The target was a bacterial RNA-binding S4 domain-containing protein: MTMQFEVRGEYIQLDQLLKASGLVGSGGEAHALVEQGGVAVDGVCETRKRAKLRPGQRVRLGGEEVVLVAAGAQGR

The starting nanobody, numbered sequentially along its chain: EVQLVESGGGLVQPGRSLTLSCAASGFTVLAYTMGWYRQAPGKQRELVAAIAFRRIEYADSVKGRFTISRDNAKNSIYLQMNSLRPEDTALYYCAAKAFVRPEEYWGQGTQVTVSS

Structure prediction before any mutation:
């Protein structure tokens, strides 16, 4: 399953992404998931909970994938 | 130290139900593919059910009868086995497989015997 997530600024921290995308219910879950090596960014295991992620990157966990996209379609 | 401790096996009559439990320590079940496998005498070990984050898979032979679940607060997974048949007789193992690393952990197994 692949979903897209719009990054409003230059980047989003990995733990913030997991929480804001609804993939985890809490910051504690995000930290445990990342620290246990359950998350890959661009095919590489990422254990830094505050890693900066930018549009174009792909985050994978447990058969889920999140593609980061720029917030470009904001009207007006 | 990583541990997987299965429980809930036993001898039951056909058509009855059992619930298997697997308590994990040393890692968080949310970060792993957690699964139930079974091995009958003379047969290869086969996947019964797996849960990876939000995705659940079942072997075709148990779909509609078995349900896997995860309780993150208790760091445990469960297998609800309904409508048991003699062919479900096997040693049932809990296993944990890391998402991106080649880590695998296995429990000791719990015996399920379905017989009249």
């Amino acid at each position: 399953m692949t979903m897209q997530f719009e990054v409003r600024g230059e980047y989003i921290q990995l733990d913030q992404l997991l929480k804001a995308s609804g993939l985890v219910g809490s910051g504690g879950e995000a930290h445990a998931l990342v620290e246990q090596g359950g998350v890959a960014v661009d095919g590489v295991c990422e254990t830094r909970k505050r890693a900066k992620l930018r549009p174009g990157q792909r985050v994978r966990l447990g058969g889920e994938e999140v593609v980061l996209v720029a917030a470009g379609a904001q009207g007006r | 130290e990583v541990q997987l401790v299965e429980s809930g096996g036993g001898l039951v009559q056909p058509g009855r139900s059992l619930t298997l439990s697997c308590a994990a320590s040393g890692f968080t079940v949310l970060a792993y593919t957690m699964g139930w496998y079974r091995q009958a005498p003379g047969k290869q070990r086969e996947l019964v059910a797996a849960i990876a984050f939000r995705r659940i898979e079942y072997a075709d032979s148990v779909k509609g009868r078995f349900t896997i679940s995860r309780d993150n607060a208790k760091n445990s997974i469960y297998l609800q086995m309904n409508s048991l048949r003699p062919e479900d007789t096997a040693l049932y193992y809990c296993a944990a497989k890391a998402f991106v690393r080649p880590e695998e952990y296995w429990g000791q197994g719990t015996q399920v015997t379905v017989s009249s």

All structures and effects here came from modelling the interface, and none was confirmed by experiment.

The first candidate carried E57->K in the binder's CDR2 and V100->Y in CDR3, and was predicted to bind better. The starting nanobody had no reliable placement on the target, but now Y100 lay against target G38, V39, A40 and R60 and hydrogen-bonded to the backbone of R60 and L61. K57 made no lasting contact. The tyrosine, able to cover more surface than valine, was the likelier contributor, though the changes were not separated. This became the working design.

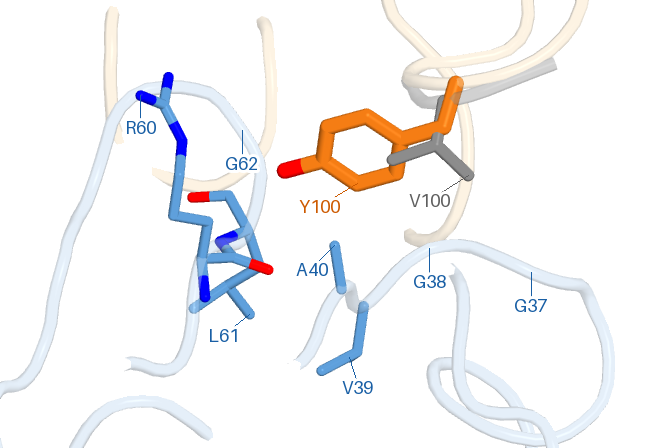
V100->Y, with the old side chain in gray, the new one in orange and target residues, including G38, V39, A40 and R60, in blue. Dashes in these pictures mark polar contacts in a single prediction; a bond that most other predictions lack is treated as absent in the text.

Next came F53->N with R101->E, a pair predicted to diminish binding sharply. Binder F53 had rested on target L23, V24, L61 and E64, while R101 had hydrogen-bonded to the backbone of target Q36. The candidate could not be placed with confidence. Asparagine is a poor match for a largely hydrophobic patch, and glutamate cannot donate arginine's hydrogen bond, so either could have been responsible.

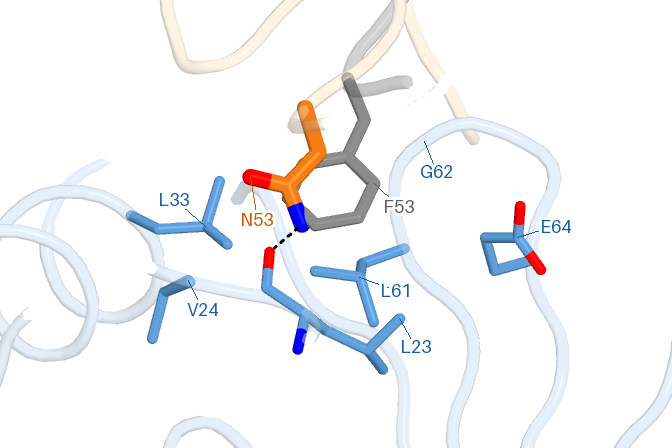
F53->N beside target L23, V24, L61 and E64.

A98->G, F99->I and E103->V, all in CDR3, were together predicted to boost binding. Positions 98 and 103 had no steady contact before or after. Where F99 had touched target G38 and G62, I99 touched only G38, but neighbouring Y100 now reached target C45. Perhaps a slimmer, more flexible loop let the tyrosine settle better. All three changes entered the working design.

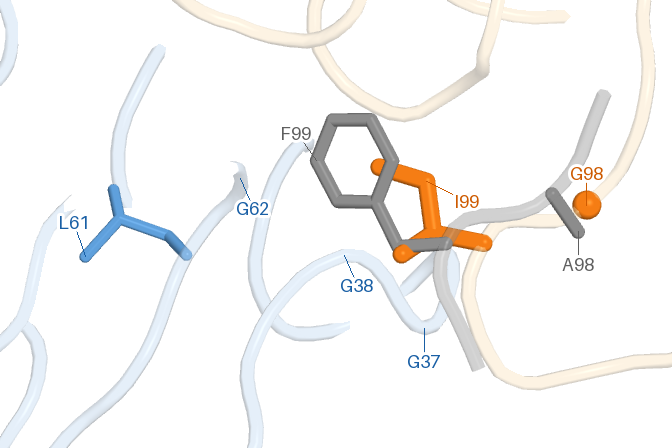
F99->I and A98->G near target G37, G38, L61 and G62.

With A31->Y in CDR1 and R101->T, the nanobody was predicted to bind far worse. A31 had sat against target L33, and R101 along target Q36 and G37, but no dependable pose remained. Tyrosine may have been too large for the alanine's place, or threonine a poor substitute for arginine's long aliphatic stem. Neither was kept.

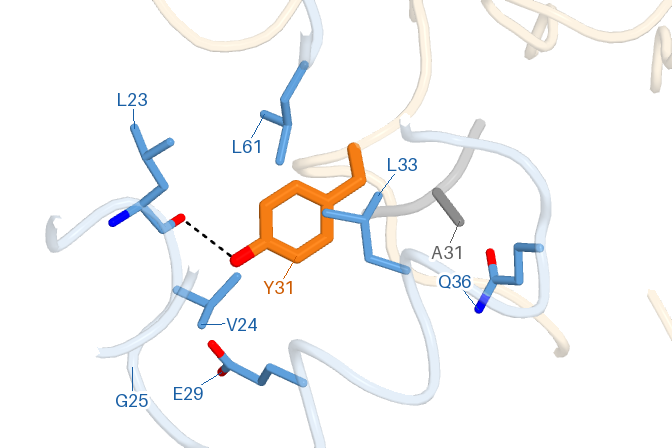
A31->Y with target E29, L33 and Q36.

Combining F27->Y, F53->M and Y100->K was predicted to diminish binding greatly, and left the complex without a convincing arrangement. Binder F27 had only grazed target Q36, whereas F53 had covered target L23, L61 and E64, and Y100 target G38, V39, A40 and C45. Exchanging both of those flat rings for flexible chains was the probable cost.

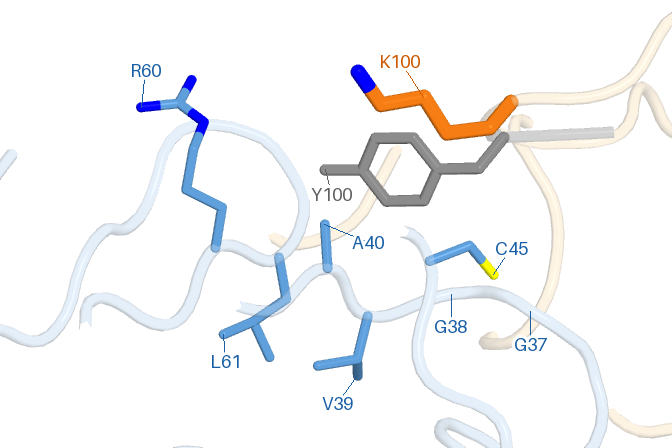
Y100->K, laid onto the earlier design's pose, by target G38, V39, A40 and C45.

The candidate with F27->Y and F53->Y was predicted to bind much worse. Y27 still brushed target Q36, and Y53 kept the packing on target L23, L61 and E64 while adding a hydrogen bond to the L23 backbone. These contacts did not explain the loss. Burying a hydroxyl can cost more in desolvation than its hydrogen bond repays, but that remained conjecture.

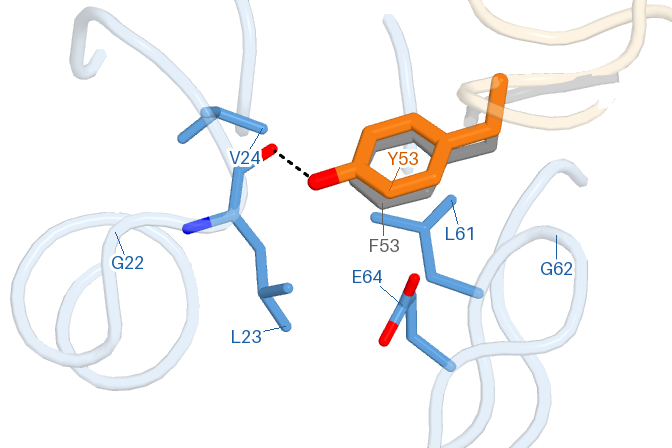
F53->Y among target L23, L61 and E64.

For R54->A with Y100->Q, the prediction was far worse binding, with no trustworthy pose. Binder R54 had hydrogen-bonded to the backbone of target G22 and leaned on L23 and E64, which alanine is too short to reproduce. Glutamine likewise lacks the broad face that Y100 had laid across target G38 to A40 and C45. Both CDR2 and CDR3 plausibly lost a foothold.

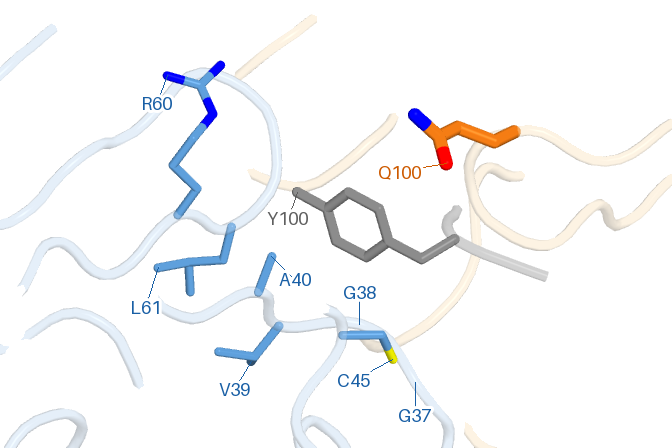
Y100->Q, superimposed on the earlier design's pose, with target G38, V39, A40 and C45.

The adjacent changes F53->T and R54->L were predicted to diminish binding severely. The original residues had shared target L23 and E64, with F53 also reaching L61 and R54 the G22 backbone, and without them the placement became uncertain. Leucine's added hydrophobicity apparently could not make up for a missing ring and a missing hydrogen-bond donor.

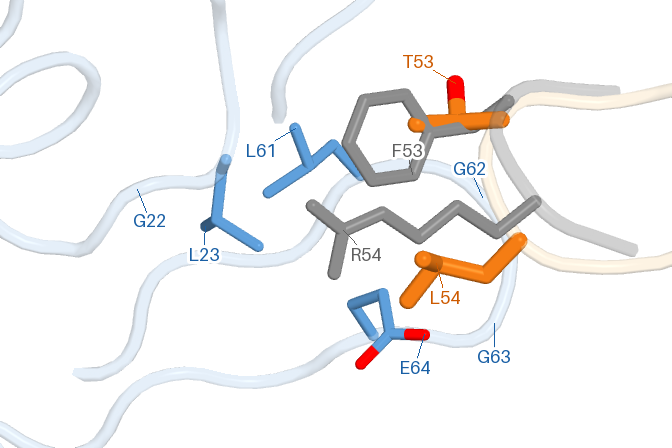
F53->T and R54->L, laid onto the earlier design's pose, near target G22, L23, L61 and E64.

A52->V together with R101->I was predicted to boost binding greatly. Neither new side chain made much contact: V52 skimmed target G62 as alanine had, and I101 only brushed target Q36, G37 and C45, where arginine had packed against Q36 and G37. The gains appeared nearby. Binder R55 acquired a hydrogen bond to the backbone of target G63, and Y100 now lay against target G37 and formed a backbone-to-backbone hydrogen bond with it. The β-branched residues may have steadied their loops, though neither could be credited alone. This candidate became the working design.

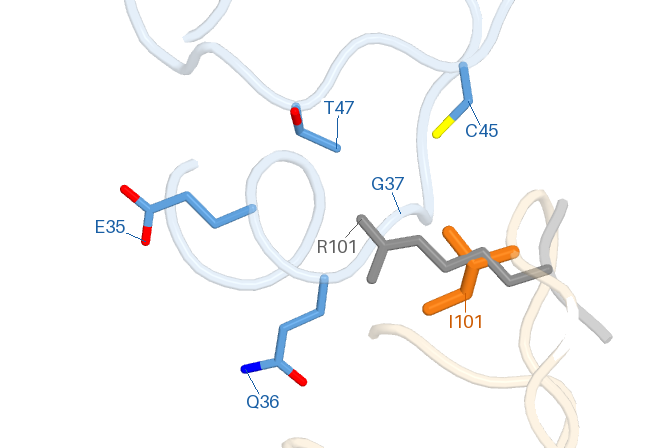
R101->I next to target Q36, G37 and C45.

A candidate bearing F27->Y, T28->R and F53->W was predicted to bind far worse and had no well-defined pose. F27 had been peripheral, but T28 had packed against target A32 and hydrogen-bonded to target Q36 through both backbone and side chain. Arginine would hardly mimic that compact arrangement, and tryptophan may have overfilled the site of F53 between target L23, L61 and E64.

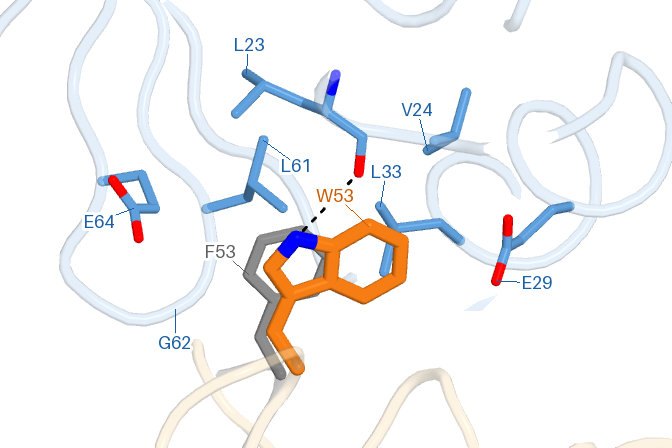
F53->W with target L23, V24, L61 and E64.

F27->Y, Y32->N and I101->T were jointly predicted to diminish binding by a wide margin. Binder F27 and Y32 had made only glancing contact with target Q36, and I101 with Q36, G37 and C45, yet no reliable pose survived. Such light contacts offered little explanation, so an effect on loop shape was possible.

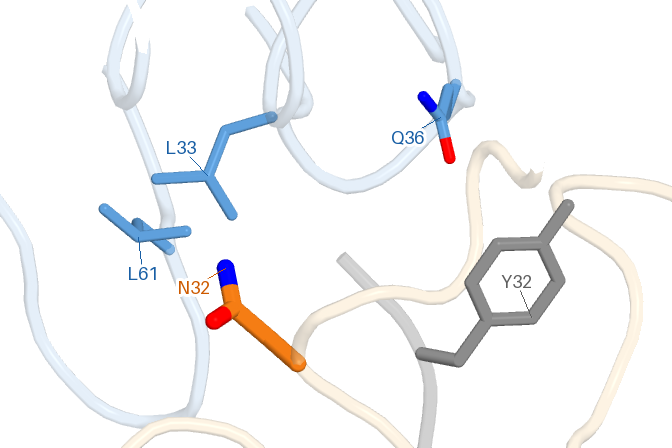
Y32->N, set on the earlier design's pose, near target L33, Q36 and L61.

Much worse binding was predicted for A31->G with Y100->F, and the nanobody's position became uncertain. Glycine removed the methyl group that had met target L33 and Q36, and may also have loosened CDR1. Phenylalanine removed only the hydroxyl from the residue covering target G37 to A40 and C45. Their shares of the loss could not be separated.

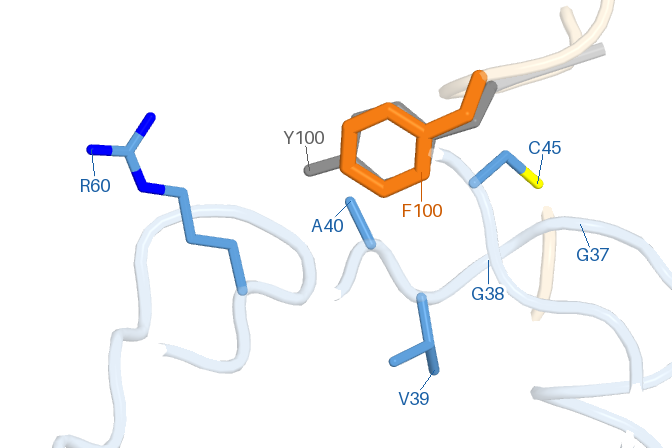
Y100->F over target G37, G38, V39, A40 and C45.

The set T28->I, R54->L and I101->L was predicted to bind worse. I28 kept its contact with target A32 and its backbone hydrogen bond to Q36, but lacked threonine's side-chain bond. L54 rested on target E64, giving up arginine's bonds to the G22 and L23 backbone. L101 packed more closely on target G37 and C45, while binder A31 lost its packing on Q36, and Y100 on G37. The new nonpolar contacts seemingly did not repay these losses.

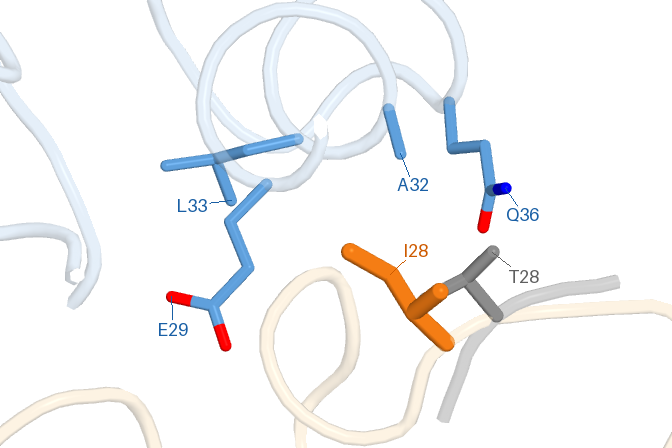
T28->I beside target E29, A32, L33 and Q36.

Pairing R54->K with Y100->F was predicted to diminish binding. Lysine kept the charge but only grazed target G22, L23 and E64, without arginine's hydrogen bonds to the backbone, suggesting that the guanidinium group mattered beyond its charge. F100 retained the backbone bond to target G37, although its packing shifted off G37 to include R60.

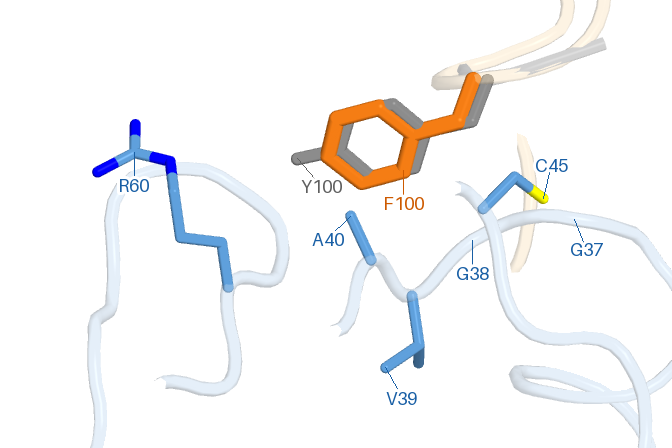
Y100->F with target G37, A40, C45 and R60.

When Y100->F came with I101->R, the candidate was predicted to bind worse. The restored arginine hydrogen-bonded to the backbone of target Q36, but F100 lost both the backbone bond and the packing with target G37, while touching R60. Binder A31 also slipped off target Q36. This fitted the idea that isoleucine helped hold its neighbour against G37.

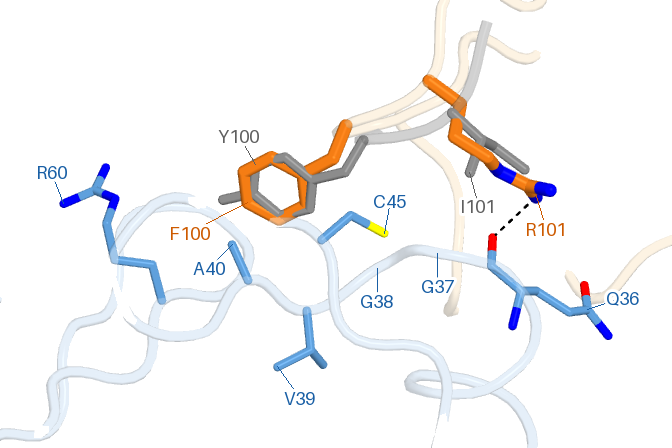
Y100->F and I101->R alongside target Q36, G37, C45 and R60.

T28->I plus Y100->F was predicted to diminish binding steeply. I28 packed against target A32 and Q36 and kept its backbone hydrogen bond, but the side-chain bond to Q36 was gone. F100 kept its backbone bond to target G37 while trading packing there for R60. These modest differences did not fully account for so large a drop.

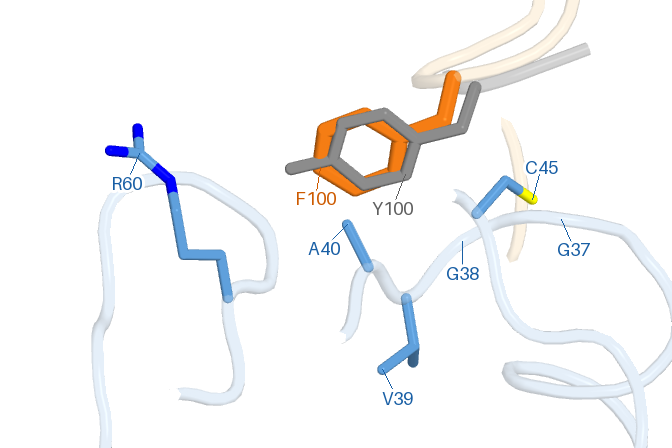
Y100->F against target G37, G38, V39 and R60.

The best design overall carried A52->V, E57->K, A98->G, F99->I, V100->Y, R101->I and E103->V. It had a confidently modelled interface and was predicted to bind far better than the start.

Its sequence: EVQLVESGGGLVQPGRSLTLSCAASGFTVLAYTMGWYRQAPGKQRELVAAIVFRRIKYADSVKGRFTISRDNAKNSIYLQMNSLRPEDTALYYCAAKGIYIPVEYWGQGTQVTVSS

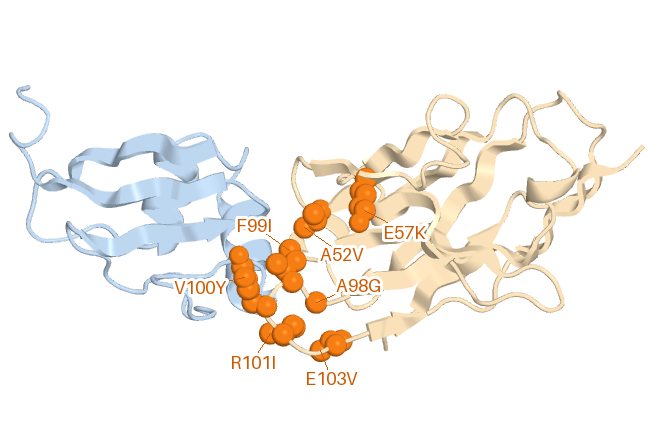
The whole final complex, with the target in pale blue, the binder in pale orange and side chains that differ from the start as orange spheres.

Against this target, the predictions favored a binder that combined close nonpolar packing with hydrogen bonds to exposed backbone. In CDR1, that meant compact residues against the target helix: T28 on A32 and bonded to Q36, and A31 on L33 and Q36, with L30 alongside on E29 and L33. In CDR2, they favored phenylalanine at 53 on target L23, L61 and E64, followed by arginines, with R54 bonding to the backbone of G22 and L23, and R55 to that of G63. In CDR3, they favored tyrosine at 100 across target G37 to A40 and C45, with I99 on G38. Hydrophobic, β-branched residues at binder 52 and 101 appeared, as a pair, to support these contacts.

The predictions argued against resizing binder A31, giving up the side-chain hydrogen bonds of T28 or R54, or replacing F53 or Y100, even with a close aromatic relative. Each of those changes came with others, so the warnings rested on recurring patterns rather than isolated tests.